The target is the VWFA domain of the transmembrane cell adhesion receptor mua-3 from Caenorhabditis elegans.

Target sequence: DLVFLIDGSGSIGSYVFKNEVLRFVREFVELFEIGRSKTRVGLIQYSDQIRHEFDLDQYGDRDSLLKGISETQYLTGLTRTGAAIQHMVQEGFSERRGARPQQSDIARVAIILTDGRSQDNVTGPADSARKLSINTFAIGVTDHVLASELESIAGSPNRWFYVDKFKDLDTRLRSMI

Starting minibinder: SLARDLSATLRGYSAEVRVYALFLIVIGAAVIRQYRREGEVAPSRLASFLKLRRILRARMPASVLRRLMRLVERAAAQ

Predicted structure:
């Protein structure tokens, strides 16, 4: 079971939301085998409010899932990442929303895409997710990512990563490619 | 297909390693596409790609990692 928790606050911006956040989600999903007996995918967008874009059991094939991701509309608003994580812990992996039972040995993965600018505390909710065996990963989605918050969400320096765009390049990258 | 080849490459690996590999593919393809389009790559995106490669190098044989890197190139080609 895979749940994306995507930051739809005003600080993200419509360009980044559409061109980085939704693109990352689509590209990531394309690498899974999608199906009720394979990988189930849910999507939650948040700001100062929380919107379940679709539940884990809503799409049973790749094409319908990709279309559902693309149709996601940007919320705007404030950034309350901690509340969103707590909601995800309480509801995002519930059997009511199509999650498989925790005892079924199905891996639970949450990927949080945010700029790390939450107005509330993220540490408690993120710890709660891990206590319920939810594997949390954090992805920074702007060029002004607050890495300390991303690390708090992820719970490990190895579980957060950047997705952003810069104009200045390190010439080593060109030689490496 | 890329998804099938990736699944075959990752057979027997944990969910955590599979997630790292998927991040490697997505972020690595984005690095390559950005470089091809603009001639430059965001330093933080590159750093994330190298971090993922380092994590995976510690978790799998070099031959498996080389196979993943070829999949990155295929993903970038779309």
């Amino acid at each position: 079971d895979l749940v994306f928790l995507i930051d739809g606050s005003g600080s993200i911006g419509s360009y980044v939301f559409k061109n980085e956040v939704l693109r990352f989600v689509r590209e990531f999903v394309e690498l899974f085998e999608i199906g009720r007996s394979k990988t189930r995918v849910g999507l939650i967008q948040y700001s100062d409010q929380i919107r379940h874009e679709f539940d884990l059991d809503q799409y049973g094939d790749r094409d319908s899932l990709l279309k559902g991701i693309s149709e996601t509309q940007y919320l705007t608003g404030l950034t309350r990442t901690g509340a969103a994580i707590q909601h995800m812990v309480q509801e995002g992996f519930s059997e009511r929303r199509g999650a498989r039972p925790q005892q079924s040995d199905i891996a639970r993965v949450a990927i949080i895409l945010t700029d790390g600018r939450s107005q509330d505390n993220v540490t408690g909710p993120a710890d709660s997710a891990r206590k319920l065996s939810i594997n949390t990963f954090a992805i920074g989605v702007t060029d002004h990512v607050l890495a300390s918050e991303l690390e708090s969400i992820a719970g490990s320096p190895n579980r957060w990563f950047y997705v952003d765009k810069f104009k200045d390049l390190d010439t080593r990258l060109r030689s490496m490619i | 297909s890329l998804a099938r080849d990736l699944s075959a490459t990752l057979r027997g690996y944990s969910a955590e390693v599979r997630v790292y590999a998927l991040f490697l593919i997505v972020i690595g393809a984005a690095v390559i596409r950005q470089y091809r389009r603009e001639g430059e790559v965001a330093p933080s995106r590159l750093a994330s790609f190298l971090k993922l490669r380092r994590i995976l190098r510690a978790r799998m044989p070099a031959s498996v990692l080389r196979r993943l890197m070829r999949l990155v190139e295929r993903a970038a080609a779309q």

All structures and binding effects here are model predictions, so experiments might show something different.

## Round 1: p.Glu40Arg

The binder replacement p.Glu40Arg leaves predicted affinity about level with the starting design, which remains the parent (the best design so far). In a binder loop, Glu40 only grazes target Phe166, Leu169 and Arg174. Arginine settles against Phe166, but neither that contact nor the reversed charge brings a clear benefit.

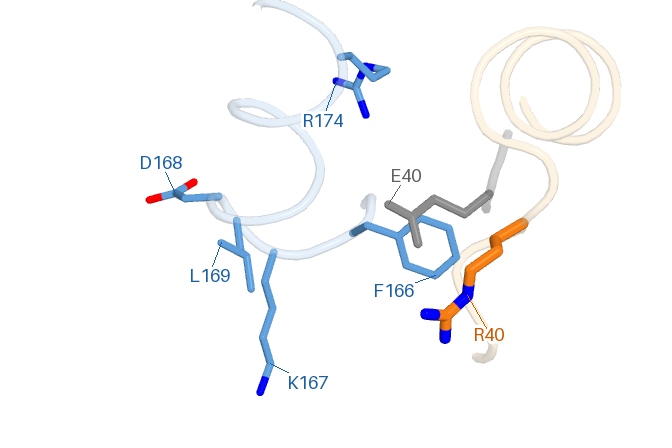
p.Glu40Arg, with the old side chain in gray, the new one in orange, and target residues including Phe166, Leu169 and Arg174 in blue. Dashes in these pictures mark polar contacts in a single prediction; the text follows the consensus of the predictions, so the two can differ.

## Round 2: p.Val19Leu

With p.Val19Leu, the design is predicted to bind about as tightly as the parent. Val19, in binder helix 2, rests against target Val109 and Phe137, and leucine also reaches Phe28. Elsewhere, binder Ile27 gains contact with target Phe161 while binder Phe23 loses it, and binder Lys51 loses target Asn158. These shifts may cancel out, and valine stays.

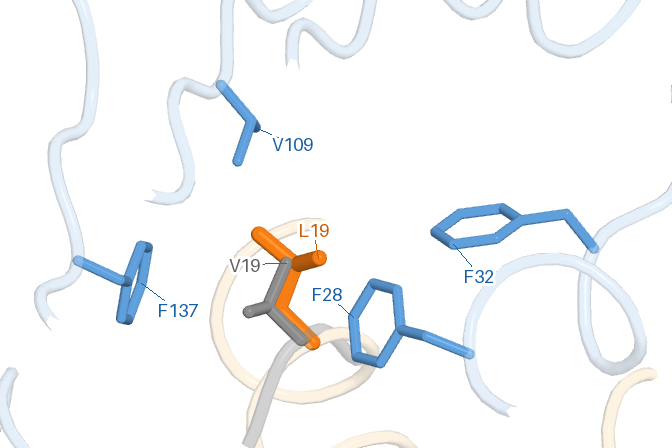
p.Val19Leu with target Phe28, Phe32, Val109 and Phe137.

## Round 3: p.Val19Ile

Predicted affinity is essentially unchanged by p.Val19Ile. Isoleucine keeps valine's contacts and adds target Phe28 and Phe32. Extra hydrophobic bulk at this position appears to earn little, and the parent stands.

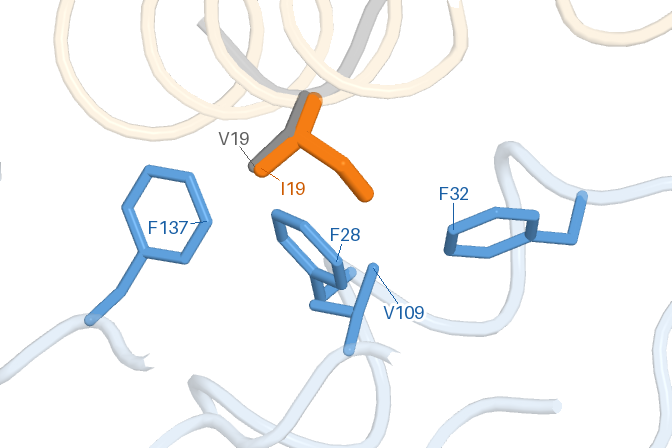
p.Val19Ile among target Phe28, Phe32, Val109 and Phe137.

## Round 4: p.Gly39Asp

The replacement p.Gly39Asp makes no real difference to predicted binding and is not kept. Neither residue makes a lasting target contact from this binder loop position, so the added carboxylate seems to have no partner.

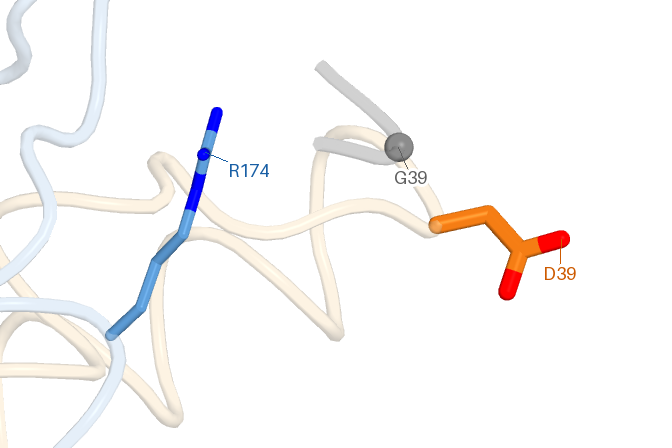
p.Gly39Asp shown with target Arg174.

## Round 5: p.Pro43Met

The p.Pro43Met variant roughly matches the parent in predicted affinity. Pro43, at the start of binder helix 3, only brushes target Phe166 and Asp168, and methionine finds no stable contact. There is probably little to lose here, and proline stays.

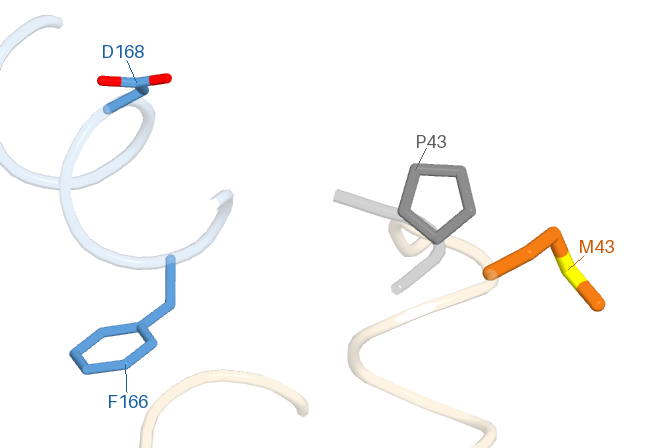
p.Pro43Met with target Phe166 and Asp168.

## Round 6: p.Val41Tyr + p.Lys51Arg

Together, p.Val41Tyr + p.Lys51Arg leave predicted affinity about where it was, and neither is carried forward. Binder loop residue Val41 touches target Leu173, whereas tyrosine has no persistent partner. In helix 3, arginine preserves lysine's hydrogen bonds to the target backbone at Pro157 and Trp160 and its contact with Phe161, but loses Asn158. The individual effects cannot be separated here.

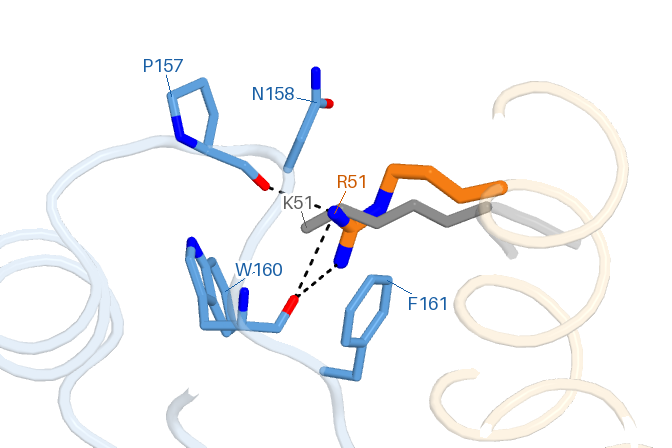
p.Lys51Arg with target Pro157, Asn158, Trp160 and Phe161.

## Round 7: p.Val19Thr + p.Glu40Asp

The design carrying p.Val19Thr + p.Glu40Asp is predicted to bind more tightly and becomes the parent. Threonine, shaped like valine but more polar, keeps target Phe137 and gives up Val109. The shorter acid at binder position 40 makes no consistent target contact. These contacts do not explain the gain, and neither replacement can take the credit alone.

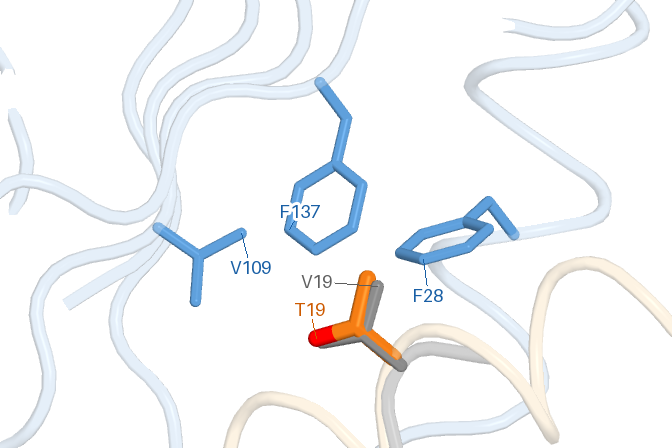
p.Val19Thr with target Phe28, Val109 and Phe137.

## Round 8: p.Ile27Leu

Predicted affinity holds steady with p.Ile27Leu, so isoleucine stays. Both isomers lie against target Val163 from binder helix 2, suggesting that either shape fits. Binder Glu38 gains a salt bridge to target Lys165 and binder Ser44 engages target Phe166, without a net benefit.

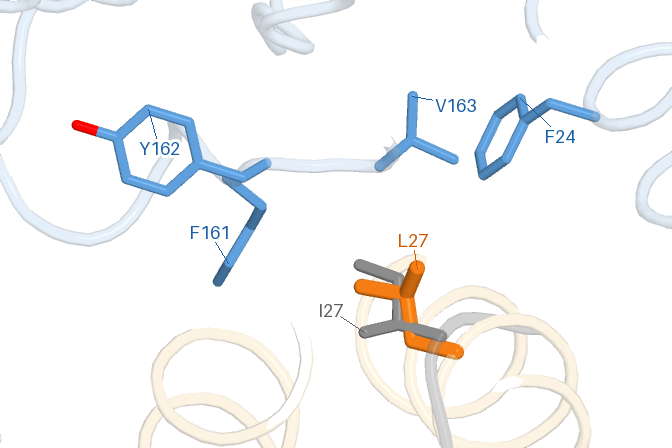
p.Ile27Leu with target Phe24, Phe161, Tyr162 and Val163.

## Round 9: p.Ala15Phe

With p.Ala15Phe, predicted affinity is lower, and the parent is retained. Ala15 in binder helix 2 just reaches target Ala107, while phenylalanine presses against both Ala107 and Val109. Other contacts shift too: some form, but packing is lost between binder Glu16 and target Arg159, and between binder Arg45 and target Lys165. The large ring may disturb how the binder sits.

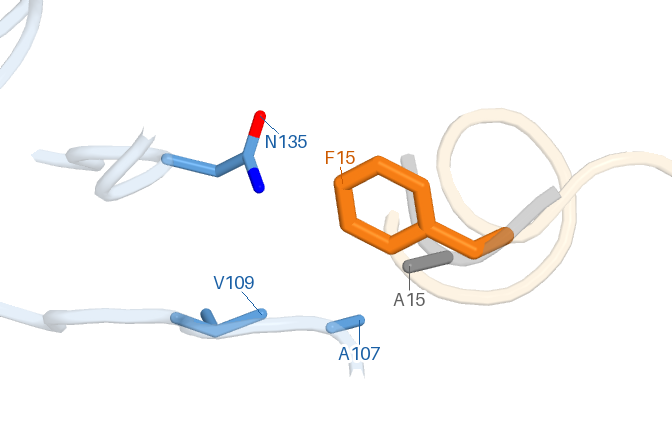
p.Ala15Phe with target Ala107, Val109 and Asn135.

## Round 10: p.Asp40Ser

The p.Asp40Ser variant is predicted to bind much like the parent, so aspartate remains. Binder Asp40 has no firm partner in this parent, and serine only skims target Arg174. A negative charge seems dispensable at this loop position.

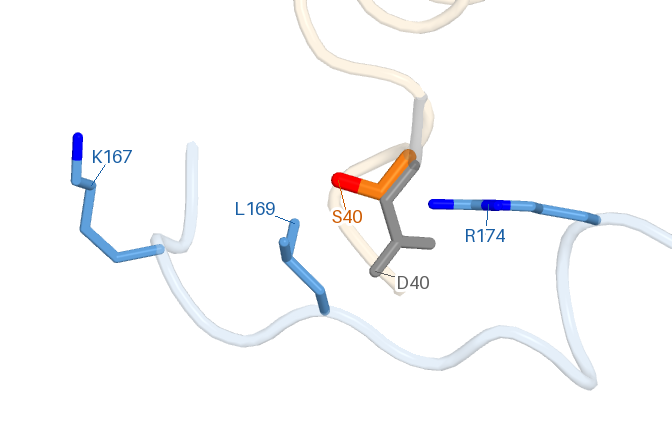
p.Asp40Ser with target Lys167, Leu169 and Arg174.

## Round 11: p.Ser44Arg

For p.Ser44Arg, predicted affinity is higher, and this variant becomes the parent. Ser44 in binder helix 3 sits against target Tyr162. Arginine keeps that contact and reaches further across the target, touching Leu169, hydrogen bonding to the Asp143 backbone and forming a salt bridge with Asp164. Binder Ser48 also gains packing against target Tyr162. A long, positively charged side chain probably suits this acidic patch, where serine has little reach.

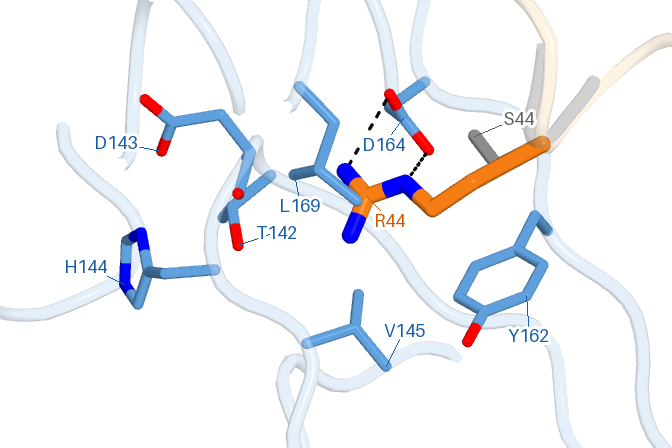
p.Ser44Arg with target residues including Asp143, Tyr162, Asp164 and Leu169.

## Round 12: p.Leu52Glu

The p.Leu52Glu variant is predicted to bind far more weakly and is dropped. Leu52 in binder helix 3 lies against target Phe161. Glutamate still touches the ring, but likely pays heavily for placing a charge against a nonpolar surface. Binder Ser48 also loses its packing with target Tyr162, although binder Tyr20 gains some with target Asn158.

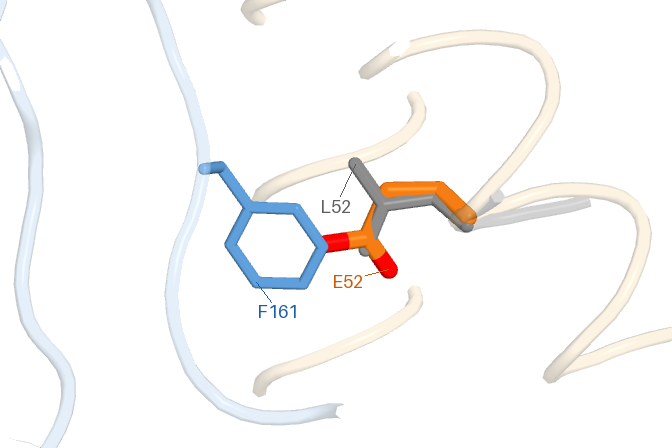
p.Leu52Glu beside target Phe161.

## Round 13: p.Arg33Leu

Predicted affinity is lower with p.Arg33Leu, so arginine stays. From binder helix 2, Arg33 forms a salt bridge with target Glu27 while lying near the like charge of target Arg23. Leucine engages neither, which suggests that the salt bridge is worth more than relief from the repulsion.

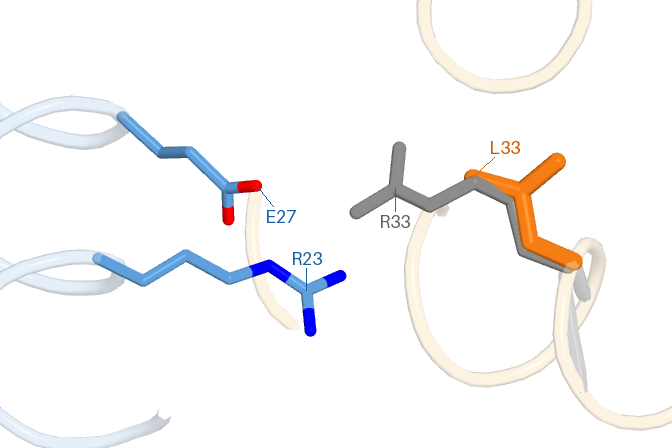
p.Arg33Leu with target Arg23 and Glu27.

## Round 14: p.Lys51Arg

On its own, p.Lys51Arg gives a design predicted to bind more weakly, and lysine is kept. Both side chains hydrogen bond to the target backbone at Pro157 and Trp160 and touch Phe161, so the contacts do not explain the loss. The neutral result in round 6 involves a different parent and an accompanying replacement, either of which could matter.

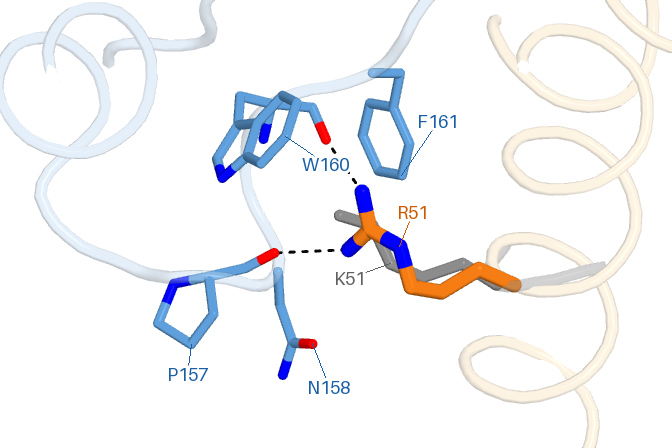
p.Lys51Arg beside target Pro157, Asn158, Trp160 and Phe161.

## Round 15: p.Arg45Ser

The replacement p.Arg45Ser lowers predicted affinity and is not carried forward. Arg45 in binder helix 3 stretches along target Val163 and Lys165 and hydrogen bonds to the Val163 backbone. Serine bonds to the neighboring Asp164 backbone instead, without the packing. Binder Glu38 and Asp40 also lose contact with target Lys167, so arginine's length may help seat this whole region.

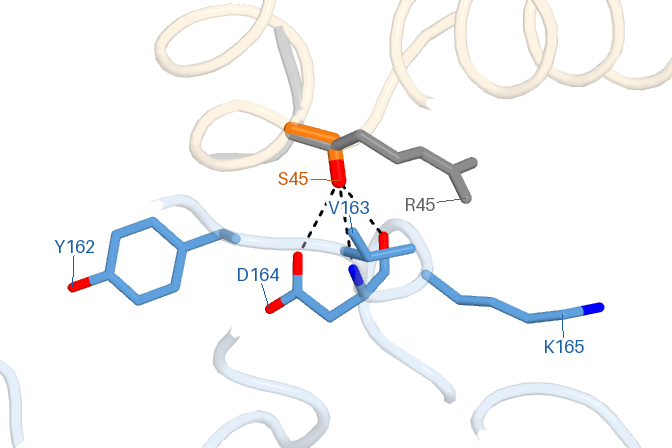
p.Arg45Ser with target Tyr162, Val163, Asp164 and Lys165.

## Round 16: p.Leu22Gly

With p.Leu22Gly, the design is predicted to bind more tightly and becomes the parent. Leu22 in binder helix 2 nestles against target Phe28, Leu31 and Phe32, whereas glycine only grazes Phe28 and Leu31. Binder Ala3 now reaches target Phe32, and binder Glu16 loses packing with target Arg159. Removing bulk might let helix 1 settle closer, but the contacts offer no firm explanation, especially as glycine usually destabilizes helices.

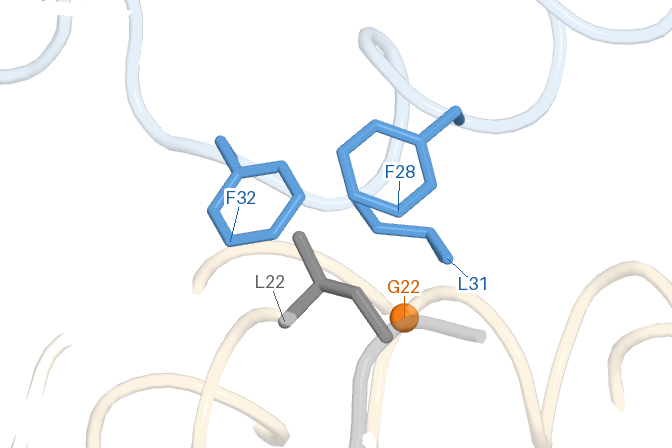
p.Leu22Gly with target Phe28, Leu31 and Phe32.

## The best design and what the target wants

The best design carries p.Val19Thr + p.Leu22Gly + p.Glu40Asp + p.Ser44Arg, and its predicted affinity is far higher than that of the start.

Final sequence: SLARDLSATLRGYSAEVRTYAGFLIVIGAAVIRQYRREGDVAPRRLASFLKLRRILRARMPASVLRRLMRLVERAAAQ

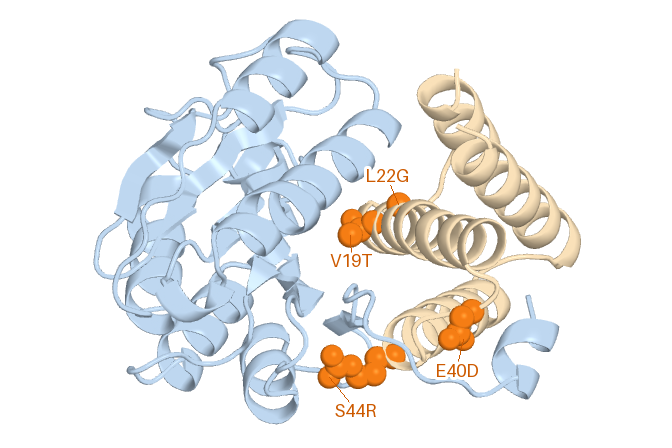
The final complex, with the target in pale blue, the binder in pale orange and side chains that differ from the start as orange spheres.

The predictions favor a hydrophobic center on binder helix 2. Binder Phe23 meets target Phe24, Phe28, Ile111, Phe137, Ile139 and Phe161, flanked by binder Tyr20, Val26 and Ile27. Binder Leu2, Ala3 and Ile25 cover target Leu31, while binder Leu52 and Ile55 cover target Phe161. More bulk is not automatically favored: alanine beats phenylalanine at binder position 15, glycine beats leucine at 22, and enlarging Val19 gains nothing.

Around that center, the predictions favor long, basic side chains. Binder Arg33 pairs with target Glu27, and binder Arg44 with target Asp164. Binder Arg44, Arg45 and Lys51 also hydrogen bond to the target backbone, with lysine preferred over arginine at 51 when compared alone. Binder positions 39, 40 and 43 tolerate the replacements tried.

For predicted affinity, avoid a large ring at binder position 15, losing the salt bridge at 33, cutting back the side chain at 45 and, above all, putting an acid at 52 against target Phe161.